The target is the terminase small subunit.

Target sequence: MSLTVKQEIFVQRLIEGYSQREAYKFAYDCDNMKDETIDTRASRLLKECKVSARYEELKNELKQKMFYTVEKANEDLEWIKNKAKEDIEYRGIKQANATTYLGAVKQQIDLNGITIKEAKEDIDNVIKFEIVGAKNE

Starting binder sequence: QDEEDDEERERIRRQKFALRFLEQLLKDLKEFLELVKEQARRDGGGDEAAQFAKKVRRQIESAEEQIRQLKRILRRRRRRRRRKQ

Predicted complex (target, then binder):
């Protein structure tokens, strides 16, 4: 169950941040079409079961890539923390080494705050989708 | 249906990873607090050591709050998955 080439182009452009109108224009020949007609067709296309499923699949993959980037950032922050800790053990606590250590920790806390905020939004969106889905049927 | 279950499983996996990370970070912060306290005892308890200890305790509190939030989120997800099955 795969999308047509044009459907795949449409979904990929949406993931890249283009509007529905722009994404549709990339995928389909819109010569002699009014913008309102393009918007209507783009909306209908996105609501098709296969297209919507592919779009959500790609959004999840993008979130996974962002999560991997957070992991890399945390590794770098751990390295900085370890170097500061080594200096603390060698020279004792100094303003520079303690500020470096605590600064890295703060950035790690901030990164996890982003993850928690996204987790809360995902739960809220699932609840909204279940309510809207039941009403539309 | 299978696609929604896979997405939910991946979200739970990411949240469990974040929880494990926070638990390790909390352990590291508590160890660092002990280093700050030990240094303060040796140096006679200067203002710098007290200020750093206060900052470490604030970060411990932040990590503990994040742990509580993630545990609550994970409990909600488990309850909804059980109802769907």
């Amino acid at each position: 169950m795969s999308l047509t080439v044009k459907q795949e182009i449409f979904v990929q452009r949406l993931i890249e941040g283009y509007s529905q109108r722009e994404a549709y224009k990339f995928a389909y020949d819109c010569d002699n079409m009014k913008d309102e007609t393009i918007d209507t067709r783009a909306s209908r296309l996105l609501k098709e079961c296969k297209v919507s499923a592919r779009y959500e699949e790609l959004k999840n993959e993008l979130k996974q890539k962002m999560f991997y980037t957070v992991e890399k950032a945390n590794e770098d922050l751990e390295w900085i923390k370890n170097k500061a800790k080594e200096d603390i053990e060698y020279r004792g606590i100094k303003q520079a080494n303690a500020t470096t250590y605590l600064g890295a920790v703060k950035q790690q806390i901030d990164l996890n705050g982003i993850t928690i905020k996204e987790a809360k939004e995902d739960i809220d969106n699932v609840i909204k989708f279940e309510i809207v889905g039941a009403k539309n049927e | 249906q299978d696609e929604e279950d896979d997405e939910e499983r991946e979200r739970i996996r990411r949240q469990k990873f974040a929880l494990r990370f926070l638990e390790q970070l909390l352990k590291d912060l508590k160890e660092f607090l002990e280093l700050v306290k030990e240094q303060a005892r040796r140096d006679g308890g200067g203002d710098e050591a007290a200020q750093f200890a206060k900052k470490v305790r604030r970060q411990i509190e932040s990590a503990e709050e994040q742990i509580r939030q993630l545990k609550r989120i994970l409990r909600r997800r488990r309850r909804r998955r059980r109802r769907k099955q």

All structures and binding effects described here are computed estimates that only experiments could confirm.

The first variant changes arginine 14 to aspartate and phenylalanine 32 to lysine, both in the binder's first helix, and ranks far worse than the starting design. In the parent, Arg14 lies against the target's Phe67, and Phe32 against its Tyr101 and Leu102. The variant cannot be docked with confidence. Putting a charge in place of a ring on a hydrophobic patch is plausibly costly, though either edit could be responsible.

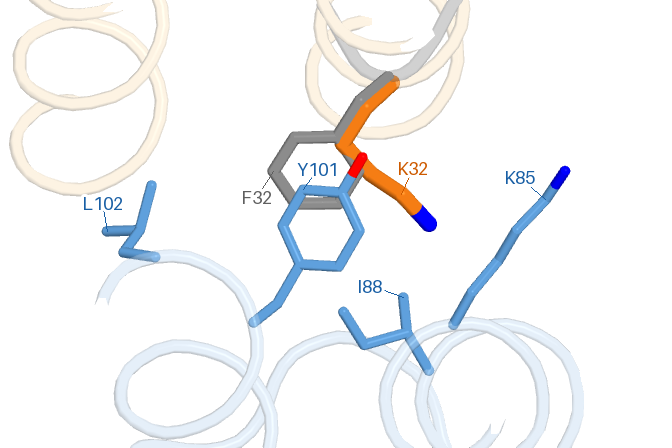
Phenylalanine 32 to lysine near target Tyr101 and Leu102, with the old side chain gray, the new one orange and target residues blue. Dashes in these pictures mark polar contacts in a single prediction; the description keeps to bonds found in a majority of the models.

Shortening glutamine 59 to asparagine, in the second helix, reduces predicted binding. The glutamine hydrogen-bonds to the backbone of target Leu102 and packs against Leu102, Val105 and Ile109. Asparagine keeps only Val105 and Ile109, which may leave its amide without a partner on a nonpolar surface.

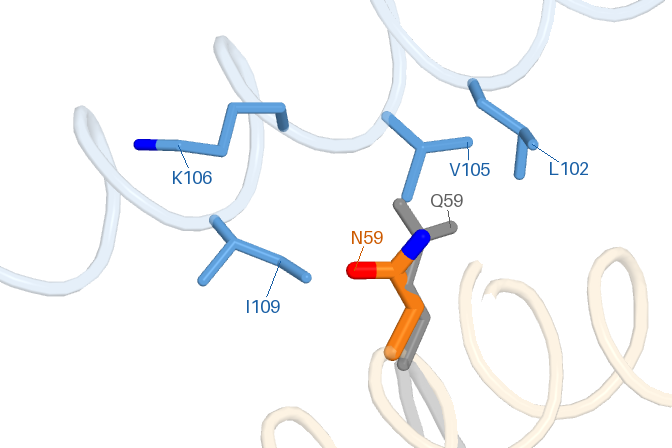
Glutamine 59 to asparagine, with target Leu102, Val105, Lys106 and Ile109.

With arginine 13 to leucine in the first helix and lysine 84 to asparagine near the C-terminus, the design ranks lower. Neither position touches the target consistently, before or after. Binder Gln39 loses its hydrogen bond to the backbone of target Ile93, but nothing at the edited sites explains the result.

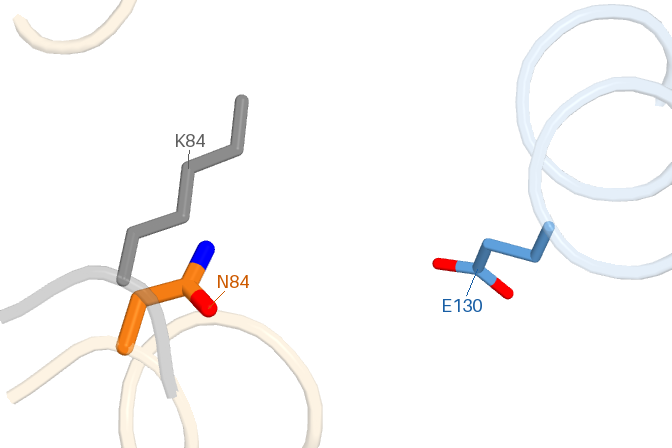
Lysine 84 to asparagine, with target Glu130.

The modelled interface deteriorates when the second helix takes glutamine 69 to tyrosine. The glutamine rests on target Ile116, whereas the tyrosine finds no lasting contact. The binder also shifts, and its first helix loses contact with the target's Phe67, Asn112 and Ala119.

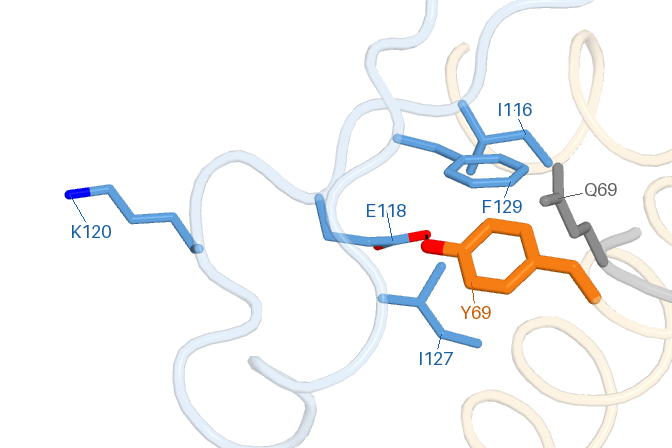
Glutamine 69 to tyrosine, with target residues including Ile116 and Lys120.

Lysine 55 to glutamate and lysine 84 to arginine, both in the second helix, improve predicted binding, and this variant becomes the parent. Lys55 only grazes target Leu102, while Glu55 packs against it, and binder Gln59 now reaches target Lys106. Arg84 has no regular partner. A negative charge may be more comfortable near Lys106, although no salt bridge appears and the edits are not separated.

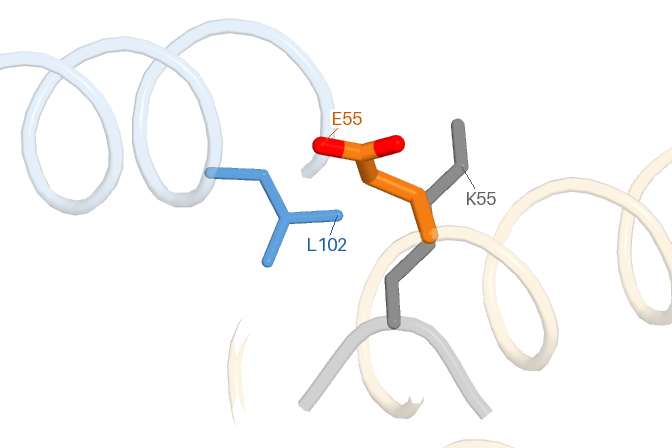
Lysine 55 to glutamate, with target Leu102.

Combining arginine 14 to glutamine with phenylalanine 32 to tryptophan ranks worse. Gln14 still meets target Phe67. In this parent, Phe32 nestles among the target's Ile88, Ile93, Tyr101 and Leu102; tryptophan picks up Lys85 but gives up Ile93 and Leu102. The larger ring may fit this patch less well, though the edit at 14 could also contribute.

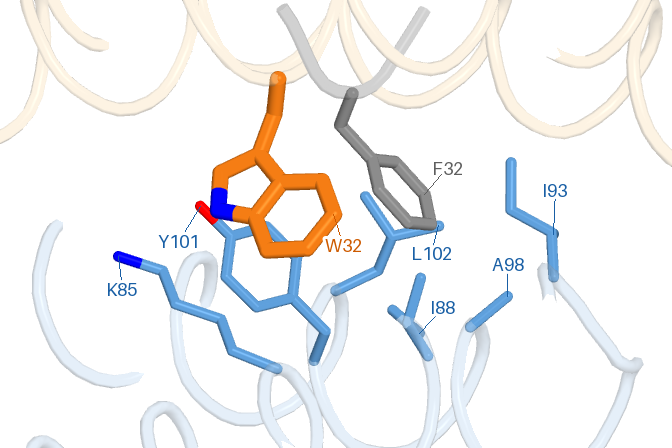
Phenylalanine 32 to tryptophan, with target Lys85, Ile88, Ile93, Ala98, Tyr101 and Leu102.

Predicted binding is reduced by isoleucine 73 to proline together with arginine 76 to phenylalanine, in the second helix. Ile73 covers target Ala119 and Ile123, and Arg76 also leans on Ile123. Neither replacement holds a contact, and the binder moves. Proline lacks the backbone NH that a helix uses for hydrogen bonding, so local distortion is a reasonable suspicion.

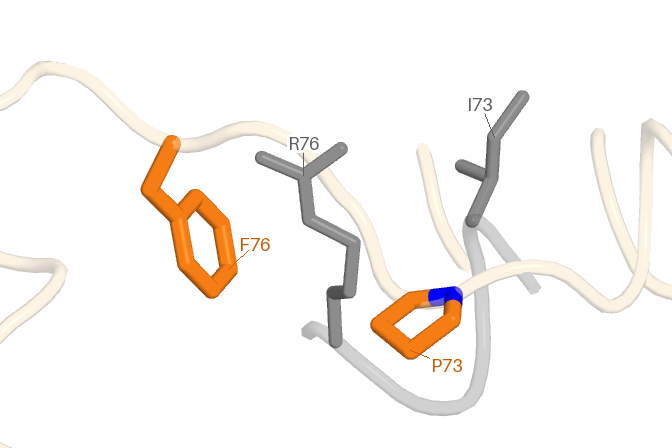
Isoleucine 73 to proline and arginine 76 to phenylalanine, with the old binder laid onto the new pose.

Glutamate 48 to aspartate, early in the second helix, leaves predicted binding essentially unchanged, and the parent stays. The glutamate just brushes target Lys94 and Gln95, the aspartate only Gln95. With the charge conserved at the edge of the interface, little seems to be at stake.

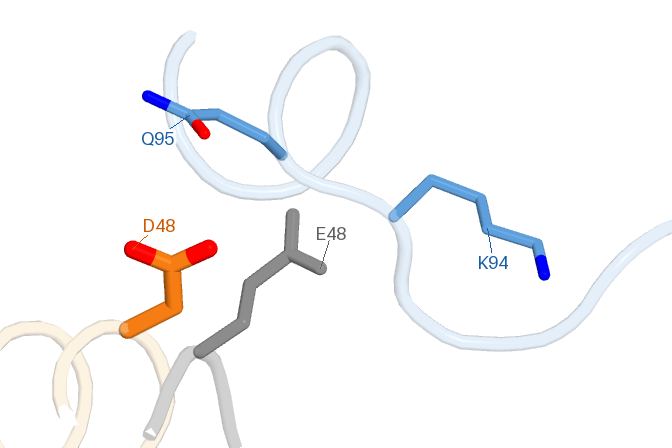
Glutamate 48 to aspartate, with target Lys94 and Gln95.

A variant carrying alanine 18 to leucine in the first helix and isoleucine 73 to glutamine in the second ranks far lower. Ala18 hardly reaches target Asn112 and Thr115, whereas leucine packs on Thr115. Gln73 retains target Ala119 and Ile123, adds Lys120 and hydrogen-bonds to the backbone of Ile116. These gains do not explain the drop; a polar amide may simply be a poor substitute for isoleucine on this nonpolar patch.

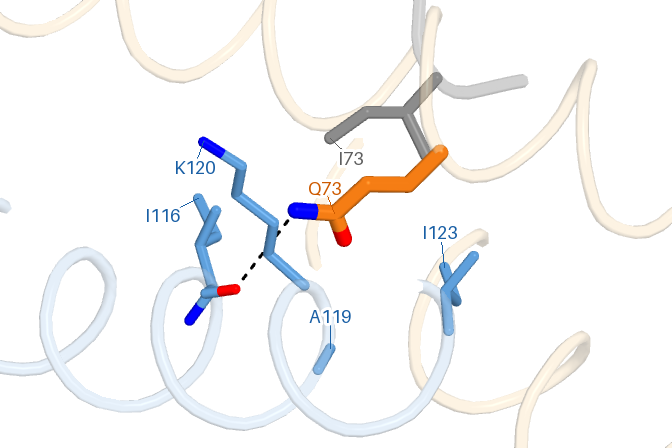
Isoleucine 73 to glutamine, with target Ile116, Ala119, Lys120 and Ile123.

Leucine 22 to lysine in the first helix, paired with the reversion of glutamate 55 to lysine, ranks worse. Lys22 keeps the leucine's contact with target Asn112 and adds a hydrogen bond to the backbone of Ile109, while Lys55 draws back from target Leu102. The result fits a preference for glutamate at 55, but the cost of tucking a charge into the interface at 22 could also account for it.

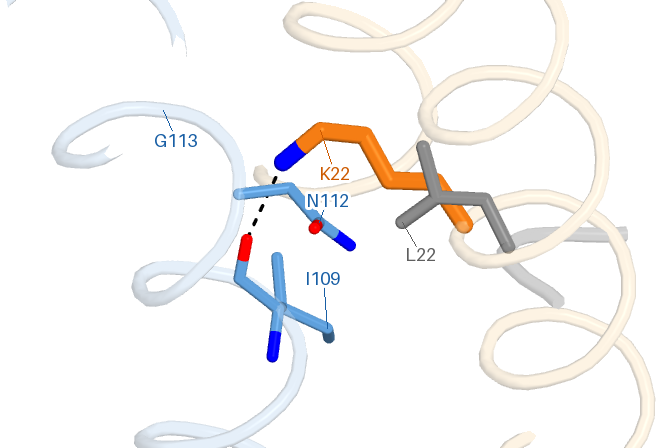
Leucine 22 to lysine, with target Ile109, Asn112 and Gly113.

On changing leucine 70 to phenylalanine, in the second helix, the modelled interface deteriorates. The ring keeps the leucine's contact with target Ile116 and extends to Thr115. Elsewhere, binder Arg11 loses its packing on target Asp122, and binder Gln59 lets go of Leu102 and Ile109, suggesting that the extra bulk disturbs how the helices sit.

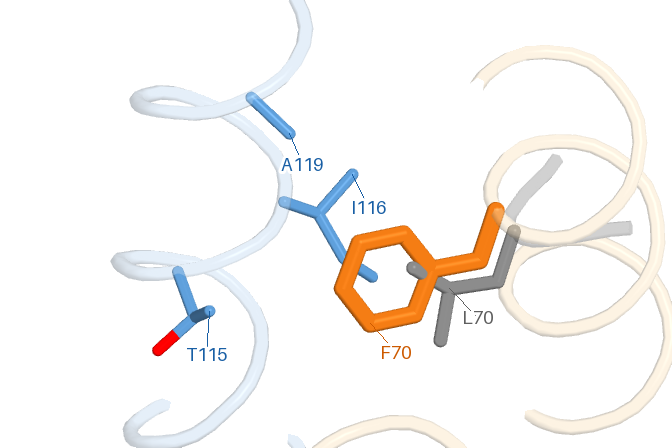
Leucine 70 to phenylalanine, with target Thr115, Ile116 and Ala119.

Leucine 25 to phenylalanine and glutamine 66 to methionine, one in each helix, give a design that ranks lower. Phe25 spreads from target Val105 onto Gln108 and Ile109. Met66 packs on the target's Ile109, Asn112 and Ile116 as glutamine does, but cannot donate the hydrogen bond to the Ile109 backbone. Binder Phe32 and Val56 also come off target Leu102. Either the missing bond or crowding by the ring could be the cause.

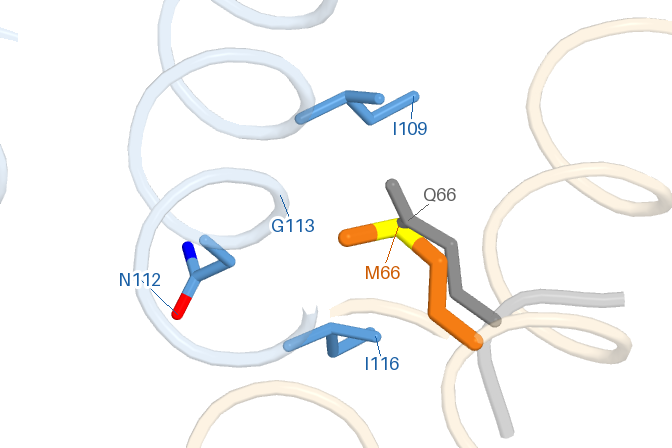
Glutamine 66 to methionine, with target Ile109, Asn112, Gly113 and Ile116.

Predicted binding is about the same after serine 62 to leucine, in the second helix, so the edit is not kept. Both side chains touch target Ile109, and the larger one finds no additional partner.

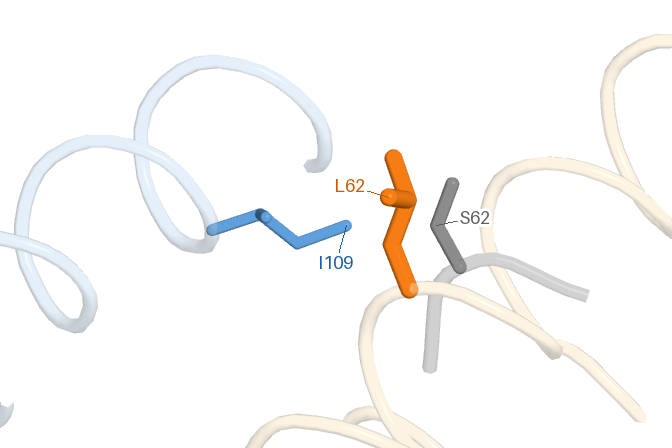
Serine 62 to leucine, with target Ile109.

Glutamine 39 to threonine in the first helix, along with isoleucine 73 to methionine, ranks far worse. Threonine still touches target Ile93 but loses the hydrogen bond to its backbone. Methionine keeps target Ala119 and trades Ile123 for Lys120. Every replacement of Ile73 has now accompanied a decline, which hints that its compact, branched shape matters, though each came with another edit.

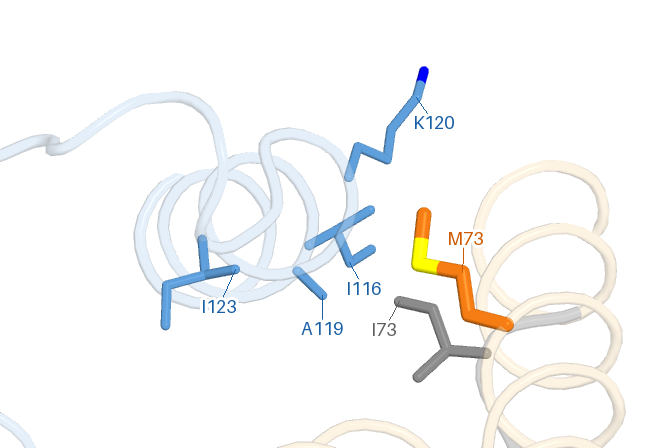
Isoleucine 73 to methionine, with target Ile116, Ala119, Lys120 and Ile123.

With phenylalanine 21 to glutamine, in the first helix, the modelled interface improves, making this the new parent. The ring lies against the target's Asn74, Gln108 and Asn112, all amides. Glutamine instead hydrogen-bonds to Asn74 and Asn112, so the likely gain is a polar side chain matched to a polar patch. Binder Gln59 meanwhile loses its packing on target Leu102, Val105 and Ile109.

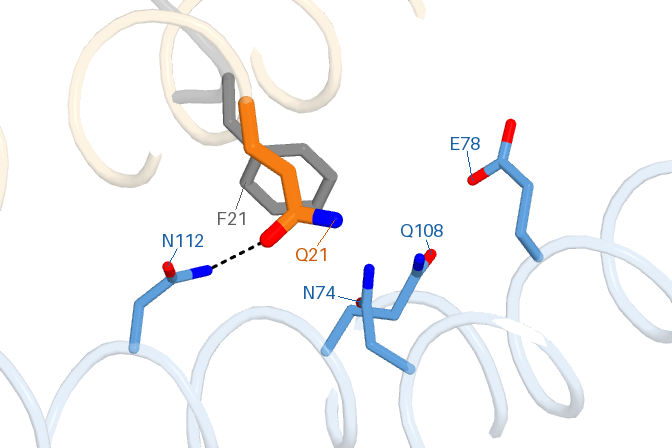
Phenylalanine 21 to glutamine, with target Asn74, Glu78, Gln108 and Asn112.

Glutamine 15 to arginine in the first helix, with glutamine 69 to tyrosine in the second, leaves predicted binding roughly unchanged, and neither is retained. Arg15 stays on target Ala119 and adds a salt bridge to Asp122. Tyr69 packs on target Ile116 and Lys120 but forfeits the glutamine's hydrogen bond to Lys120. Since tyrosine alone ranked lower in an earlier parent, a gain and a loss may be cancelling.

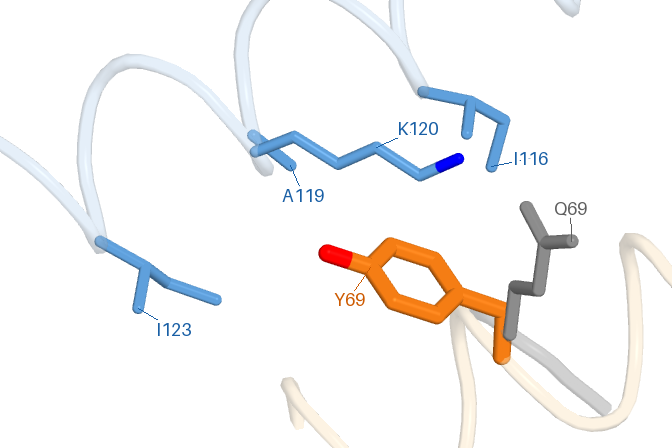
Glutamine 69 to tyrosine, with target Ile116, Ala119, Lys120 and Ile123.

Alanine 18 to leucine, this time with glutamine 59 to alanine, ranks higher, and both edits are kept. Leucine extends the packing from target Thr115 to Asn112. Ala59 gives up the glutamine's backbone hydrogen bond to target Leu102 and its contact with Lys106, while binder Phe52 settles onto the target's Thr99 and Leu102. Unlike asparagine, alanine leaves no amide to satisfy, which may be why it is tolerated. Neither edit can take sole credit, but the result casts more suspicion on Gln73 in the earlier Leu18 variant.

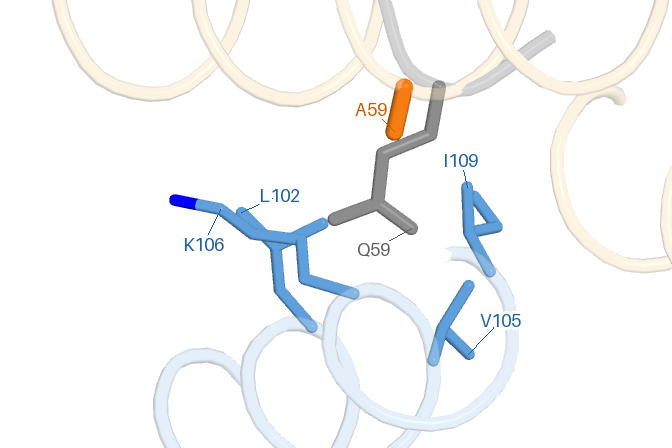
Glutamine 59 to alanine, with target Leu102, Val105, Lys106 and Ile109.

This design is the best overall, ranking far higher than the start with a confidently modelled interface. It carries Leu18, Gln21, Glu55, Ala59 and Arg84.

Final binder sequence: QDEEDDEERERIRRQKFLLRQLEQLLKDLKEFLELVKEQARRDGGGDEAAQFAKEVRRAIESAEEQIRQLKRILRRRRRRRRRRQ

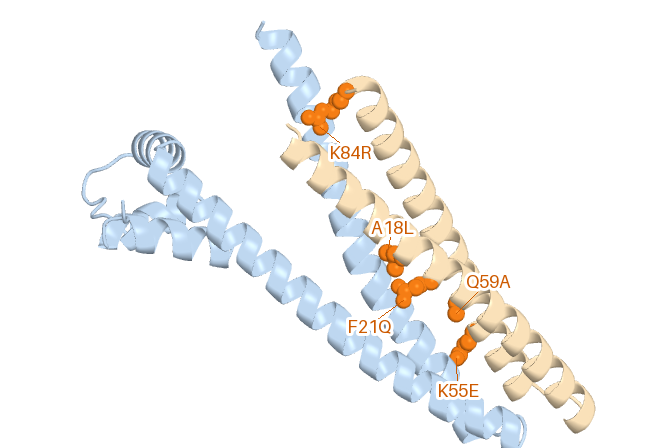
The final complex, with the target pale blue, the binder pale orange and side chains that differ from the start as orange spheres.

The predictions favor a binder that covers the target's helical hydrophobic surface with nonpolar side chains of the right size. Binder Phe32, Leu35, Phe52 and Val56 cover the patch spanning target Ile88, Ile93, Ala98, Tyr101 and Leu102. Leu25 and Leu29 share target Val105, Leu18 and Leu22 meet Asn112, and Ile73 sits by Ala119 and Lys120.

Polar groups are favored where the target offers partners. Binder Gln66 bonds to the Ile109 backbone, Arg11 and Arg77 pair with target Asp122, Arg76 with Asp124, and Arg80 with Glu130. Glutamine is preferred to phenylalanine at 21, although its hydrogen bonds are not evident in the final model. Glutamate at 55 and alanine at 59 have support only in combination with other edits.

The predictions argue against asparagine at 59, phenylalanine at 70 and tyrosine at 69. From paired edits, they also caution against replacing Phe32 or Ile73, putting lysine at 22, or removing the glutamines at 39 and 66. An extra contact is not enough in itself, since many lower-ranking variants gain a salt bridge between binder Asp28 and target Lys81 while losing packing elsewhere.